The target was a TrfB transcriptional repressor protein domain-containing protein from Photobacterium, possibly just one domain of it. Its binding site was mostly helical, a hydrophobic surface with charged residues along the edges.

Target sequence: MKRLSGIKLEHIAACLAVHSLRDIPQLNRDAVLWAAKNGQSSSVAAARSGIHYKMVSRAAKKVLETHQIMMQAYLDIEPDPITMHGNTKEAKEIRKERKAKLLQYNLKK

The starting design was a minibinder of 79 residues: SSLRERLFRQYLSMKSPRLKRLFYKVVKFLVRQFGKQGNLRALEELYGLAVDIYKVSGNENFRRLAESARRAIEAVAAS

This is the structural model for those sequences.
Amino acid sequence: MKRLSGIKLEHIAACLAVHSLRDIPQLNRDAVLWAAKNGQSSSVAAARSGIHYKMVSRAAKKVLETHQIMMQAYLDIEPDPITMHGNTKEAKEIRKERKAKLLQYNLKK
Amino acid sequence: SSLRERLFRQYLSMKSPRLKRLFYKVVKFLVRQFGKQGNLRALEELYGLAVDIYKVSGNENFRRLAESARRAIEAVAAS
Repeated sequence: MKRLSGIKLEHIAACLAVHSLRDIPQLNRDAVLWAAKNGQSSSVAAARSGIHYKMVSRAAKKVLETHQIMMQAYLDIEPDPITMHGNTKEAKEIRKERKAKLLQYNLKK
Repeated sequence: SSLRERLFRQYLSMKSPRLKRLFYKVVKFLVRQFGKQGNLRALEELYGLAVDIYKVSGNENFRRLAESARRAIEAVAAS
């Protein structure tokens, strides 16, 4: 699962644990973890689990959003500068530095 | 900057009620984890954060979260 690439499985599991089983059912959790472990898409994981691909994709998005909050709390990594400030030369340079920081922490590729 | 300051700035930057609700869930989870770890300094930071957010939002969830953080602080201090 490309969206969660570079996030350790234990961290993905922790992000899932923030949410109730009503919010993210067990089948959706298992599909996200399997896709991340095996480098597979939401569509492949959904087909394997017998659920709609949107269920896997939504669960992965919740994990990613949860991880952003956790990452800022623990790593003091600022938000993406192009998203916040637009596509300026300065923002591109800051994004390069931020990206190198994120790769150092092995969070996203 | 402190854990309290970083998380407060992040909360203020959130425009979506859905993201604010997610933020609450994450901080609630962190209070529980730091309580288990006995991390008194982090718990005090999260207590202050919950109070700060309650003051600016009036959101009762954060008042209750401050109470939960206080209870966790008391439990850690007594152990």

Two binder helices met the site. On the first, L3 and L7 rested on target A73, Q10 lay against target I69 and Q72, and R6 hydrogen bonded to the backbone of target Q72 and A73 while leaning on target D76. Binder M14, in the connecting loop, joined L22, F23 and V26 of the second helix around target I69. Farther along, binder F29 covered target A17, V18 and M70, and binder L30 met target Y74. Binder R18 and K25 formed salt bridges with target E65 and D23, respectively.

All structures and binding effects here, however believable, were computed and not measured. Each candidate was made by mutating the baseline, meaning the best binder so far.

The first candidate combined Q to F at position 10 with K to R at position 25, and was predicted to be a far poorer binder than the baseline. The arginine preserved the salt bridge to target D23, while the phenylalanine stayed on target I69 and Q72 and also reached P79. An added contact was thus no guarantee of improvement, though the pairing left the blame unassigned.

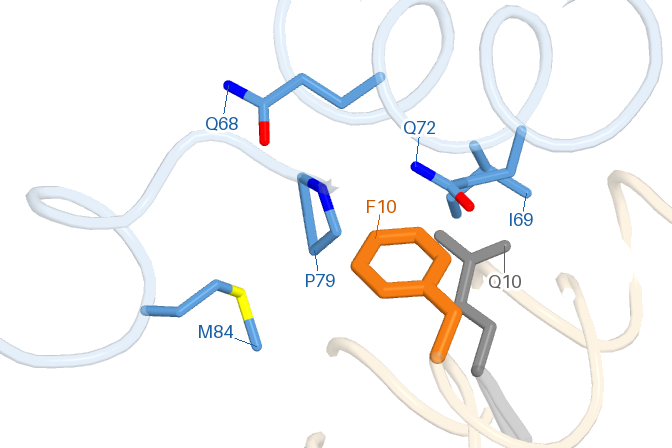
Q to F at position 10, with the old side chain in gray, the new one in orange and target residues, including I69, Q72 and P79, in blue. Here and below, any dashes link polar atoms that lie close in one sampled model; the text follows the consensus of the predictions, so the two can differ.

Adding L to F at position 3 and F to M at position 23 was expected to weaken binding. The new residues kept their respective target partners, A73 and I69, and binder L19 gained contact with target M84. These contacts did not explain the decline.

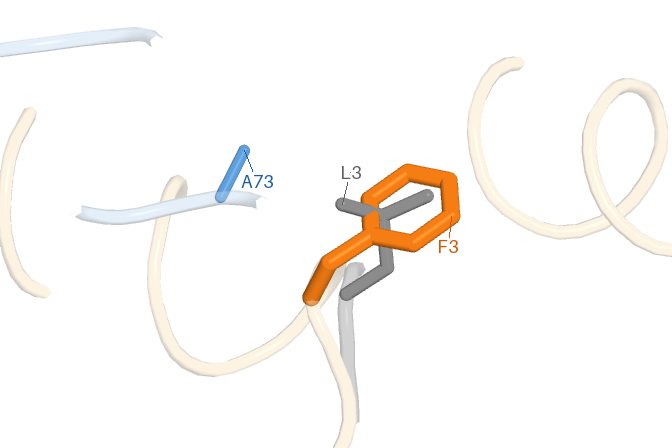
L to F at position 3, beside target A73.

Together, L to A at position 19 and F to K at position 23 sharply lowered predicted binding. Position 19 only grazed the target before and after, but the lysine hardly reached target I69, where the phenylalanine had been seated. Binder R6 also lost its hydrogen bond to target Q72, and binder V26 came off target M70. Placing a charge in a hydrophobic cluster was a plausible cause, although the alanine may have contributed.

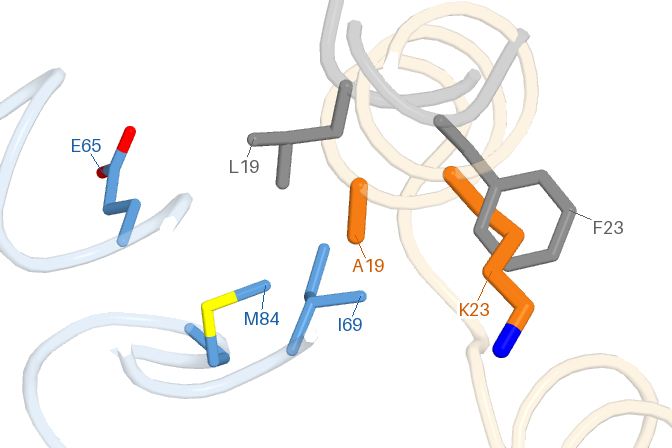
L to A at position 19 and F to K at position 23, with target E65, I69 and M84.

Given L to V at position 7, the candidate was expected to fall far short of the baseline. The leucine had rested on target A73, whereas with valine the binder could not be placed reliably on the target. Valine is shorter and less comfortable in a helix, so either reach or helix stability may have suffered.

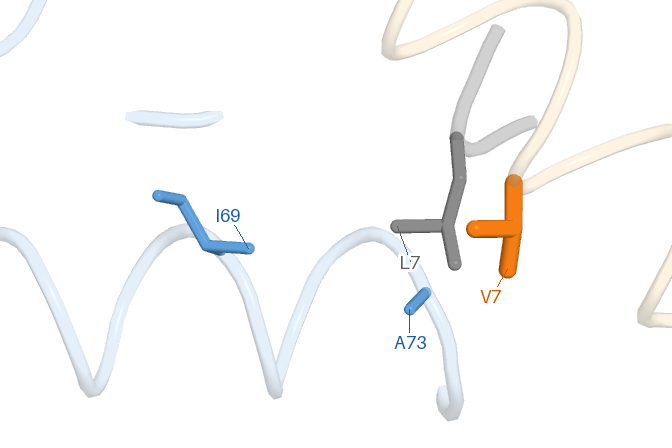
L to V at position 7, near target I69 and A73.

Against the baseline, Q to I at position 10 was predicted to yield a poorer binder. Isoleucine held on to target Q72 but gave up I69, while binder L19 picked up target M84. A side chain that branches near the backbone perhaps could not lie across the site as glutamine had.

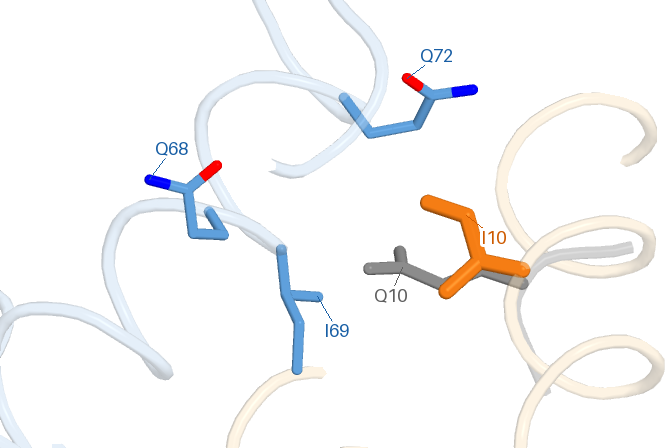
Q to I at position 10, with target Q68, I69 and Q72.

Introducing L to M at position 30 was expected to make binding little different. The methionine lay on target A73 instead of Y74, and binder L19 again met target M84. One hydrophobic contact seemed to have been traded for a comparable one, and the starting design remained the baseline.

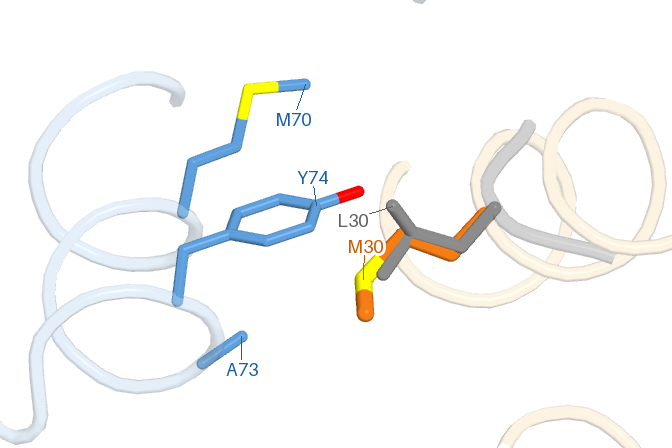
L to M at position 30, with target M70, A73 and Y74.

Pairing F to L at position 23 with L to M at position 30 raised predicted binding. The leucine only brushed target I69, the methionine this time kept the contact with target Y74, and binder L19 gained target M84. Since the methionine alone had been neutral, the comparison pointed to position 23, at least in its company. A smaller hydrophobic residue there may have let the helix settle more comfortably. Both mutations were carried into the new baseline.

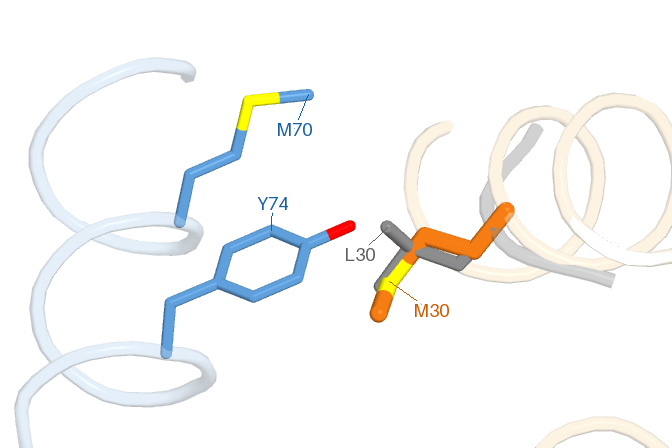
L to M at position 30, beside target M70 and Y74.

With K to I at position 25 and F to L at position 29, the candidate was expected to trail the new baseline badly. The salt bridge to target D23 disappeared, leaving an isoleucine that merely skimmed target V18. Where the phenylalanine had spanned target A17, V18 and M70, leucine retained only V18. Losing either the charge pair or the broad ring could have been costly.

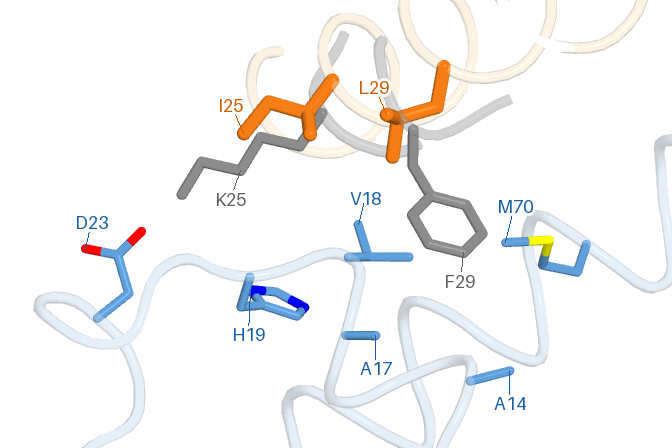
F to L at position 29 and K to I at position 25, with target residues including A17, V18, D23 and M70.

The mutation L to A at position 49 was predicted to make a better binder than the baseline. This position, in the third helix, had no lasting target contact with either residue. Elsewhere, binder F29 extended to target A14, and binder R6 settled against target A73 while giving up its hydrogen bond to the target Q72 backbone. The effect was presumably indirect, perhaps a shift in how the binder's helices fitted together. The alanine joined L23 and M30 in the baseline.

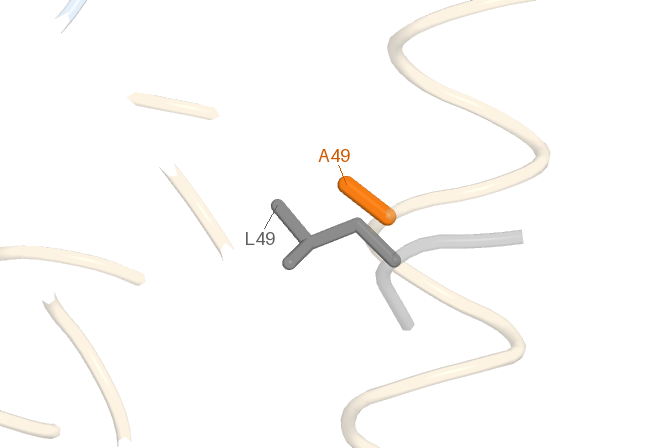
L to A at position 49, with no target residue close enough to be drawn.

Adding Q to K at position 10 was expected to loosen binding. In this baseline, the glutamine lay against target I69 and Q72 and also hydrogen bonded to the I69 backbone. Lysine replaced all that with a hydrogen bond to target Q72, while binder L19 and F29 lost target M84 and A14, respectively. Being long and polar was apparently not enough to stand in for glutamine.

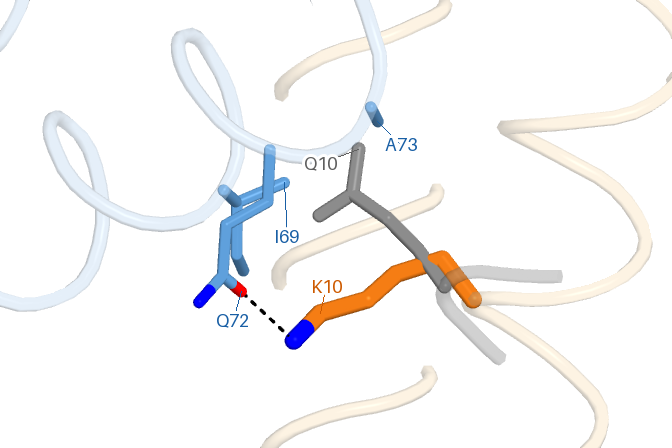
Q to K at position 10, with target I69, Q72 and A73.

Next door in the first helix, R to K at position 9 kept predicted binding about steady. The arginine had only glanced against target D76, and the lysine made no persistent contact. A swap that preserved charge at the rim probably had little to disturb, and it was not carried forward.

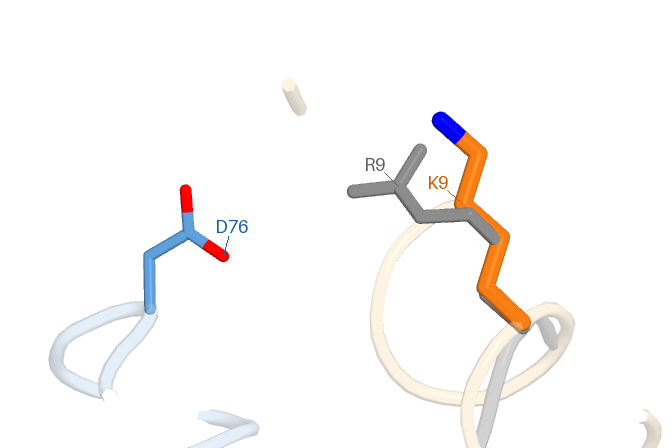
R to K at position 9, near target D76.

Given R to M at position 6 and K to G at position 25, the candidate was expected to bind far less well than the baseline. Methionine still touched target A73 and D76 but could not supply arginine's hydrogen bond to the A73 backbone. Glycine, which also tends to destabilize helices, removed the salt bridge to target D23. The polar links vanished together, so their costs could not be separated.

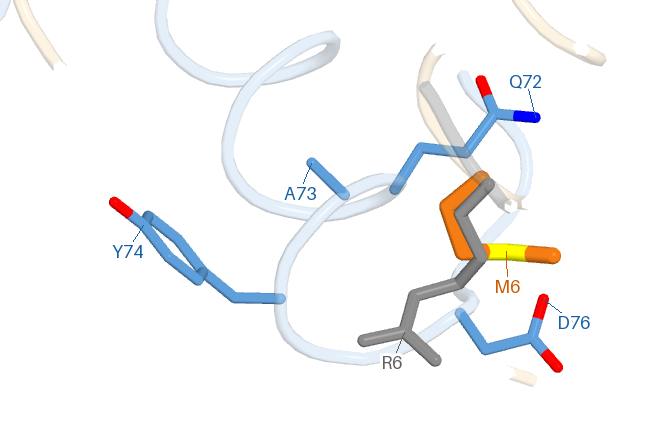
R to M at position 6, with target Q72, A73, Y74 and D76.

Tried alone, Q to F at position 10 was predicted to leave the binder poorer than the baseline. The ring again covered target I69, Q72 and P79, but the hydrogen bond to the I69 backbone was gone. Binder M30 gained packing against target A73 as binder R6 lost it, and binder V26 left target M70. With the isoleucine and lysine results, this suggested that glutamine's slim shape and neutral amide suited the spot.

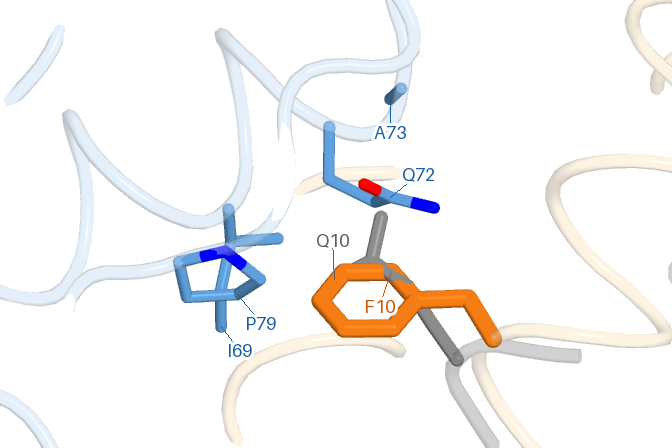
Q to F at position 10, with target I69, Q72, A73 and P79.

Introducing R to W at position 6 was expected to make binding much weaker. Tryptophan touched target A73 but lost the backbone hydrogen bond and the contact with target D76. Binder L3 and L7 also came away from target A73, and binder Q10 lost its hydrogen bond to target I69. The bulky ring may have displaced the first helix, where arginine's flexible chain had delivered a hydrogen bond donor without crowding.

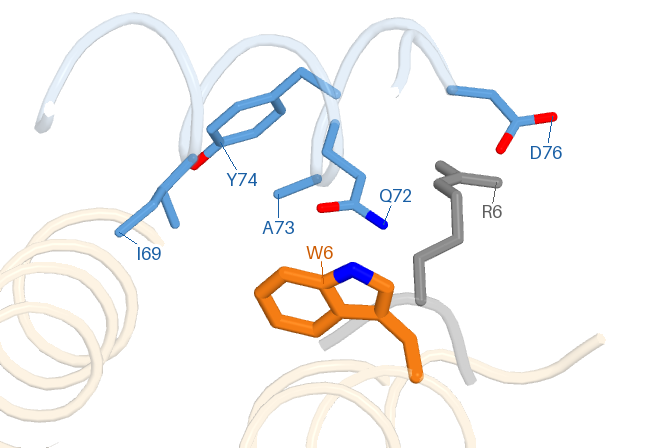
R to W at position 6, with target residues including I69, A73 and D76.

In combination, R to A at position 6 and L to F at position 22 greatly lowered predicted binding. No trustworthy arrangement of the complex emerged, so new contacts could not be read. The arginine's hydrogen bond was necessarily gone, and a ring may have fitted poorly where leucine had nestled against target E65 and I69.

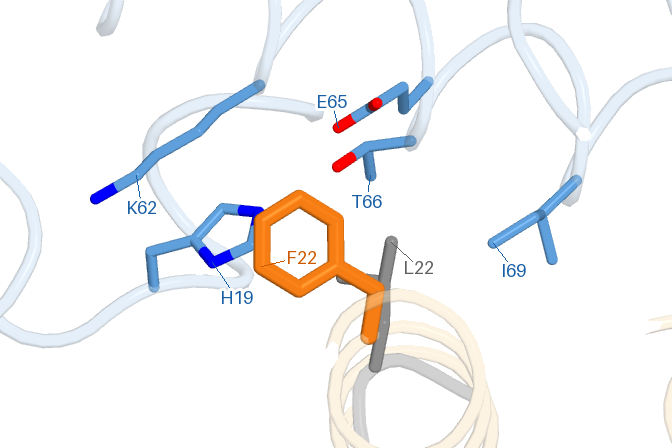
L to F at position 22, with target residues including E65, T66 and I69.

With L to K at position 12 and M to L at position 30, the candidate was expected to fall short of the baseline. Position 12 had no stable target contact either way, and the restored leucine met target Y74 as methionine had, but binder F29 lost target A14. Methionine may have mattered in this background, or the lysine may have unsettled the binder's own packing.

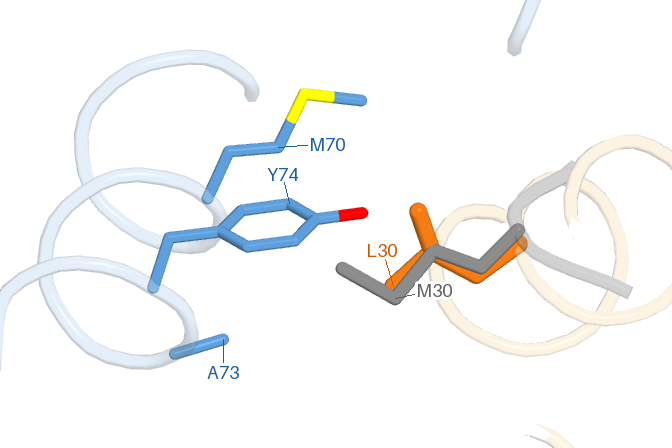
M to L at position 30, with target M70, A73 and Y74.

Against the baseline, R to A at position 6 with M to W at position 14 was predicted to give a much poorer binder. Alanine still touched target A73, but without the hydrogen bond or the reach to target D76. In the loop, tryptophan left target I69 for P79, M84 and H85. Whether that new patch helped or hurt was unclear, since every candidate lacking binder R6 had fared badly.

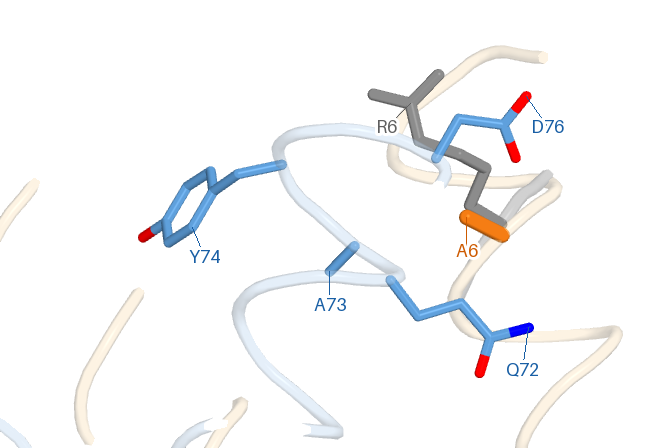
R to A at position 6, with target Q72, A73, Y74 and D76.

Adding R to Y at position 6 and R to D at position 18 was expected to weaken binding severely, and the binder's placement became uncertain. Binder R18 had sat near the like charge of target K61, but it had also paired with target E65, which aspartate would tend to repel. That reversal may have compounded the loss of the arginine that had bonded to target A73.

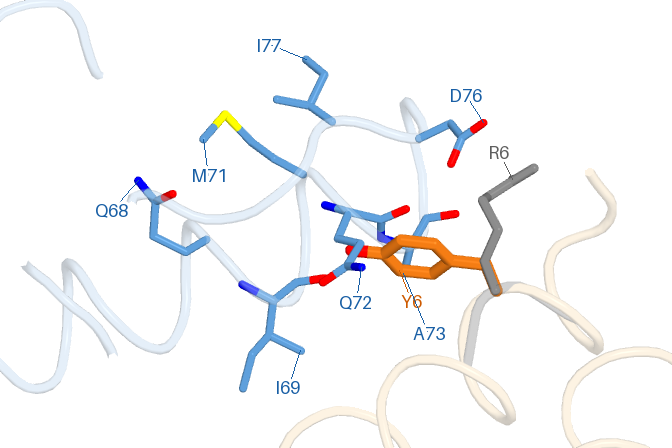
R to Y at position 6, laid onto the earlier design's pose, with target residues including Q72, A73 and D76.

In the third helix, E to Q at position 45 left predicted binding essentially level. Neither residue made sustained contact with the target, so the charge there seemed to matter little. The baseline stayed as it was.

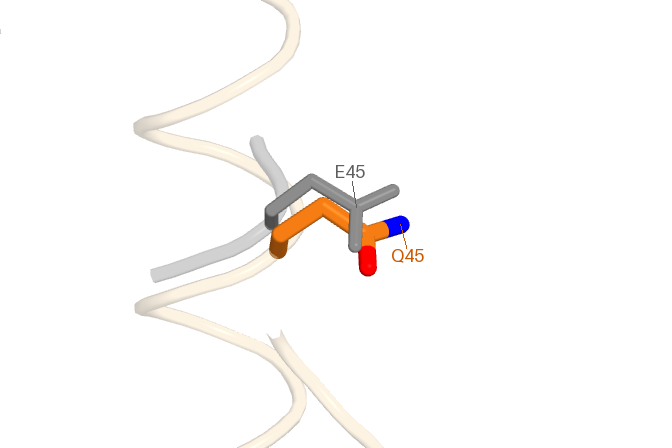
E to Q at position 45, with no target residue near enough to be drawn.

The best design overall carried F to L at position 23, L to M at position 30 and L to A at position 49. It was predicted to bind far better than the starting design, through a confidently modelled interface.

Final sequence: SSLRERLFRQYLSMKSPRLKRLLYKVVKFMVRQFGKQGNLRALEELYGAAVDIYKVSGNENFRRLAESARRAIEAVAAS

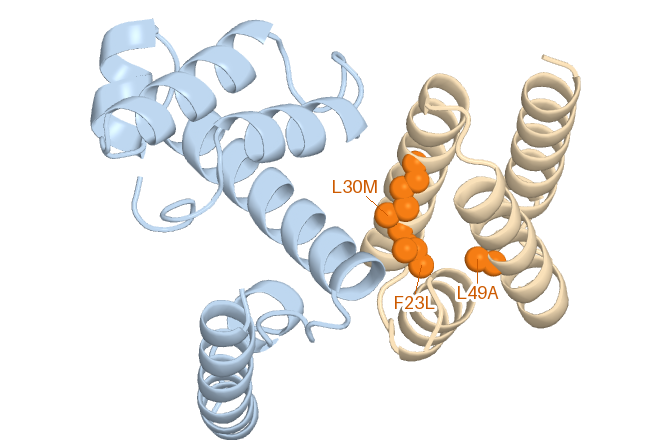
The whole final complex, with the target in pale blue, the binder in pale orange and the side chains that differ from the start as orange spheres.

For this target, the predictions favored a hydrophobic face held by polar links at its edges. Binder L3 and L7 covered target A73, binder M14, L22 and V26 surrounded target I69, binder L19 met target M84, and binder M30 and F34 met target Y74. Single mutations gave the clearest support to arginine at position 6 and glutamine at position 10, both hydrogen bonded to the target backbone, and to leucine at position 7. Paired mutations suggested, less firmly, keeping an aromatic ring at position 29 and positive charges at positions 18 and 25, opposite target E65 and D23.

The predicted gains came with leucine at position 23 alongside methionine at position 30, and with a small alanine at position 49, away from the interface. The predictions argued against trading the polar links for hydrophobic bulk, putting a charge at position 23 beside target I69, or adding large rings to the binding face, even when they reached more of the target.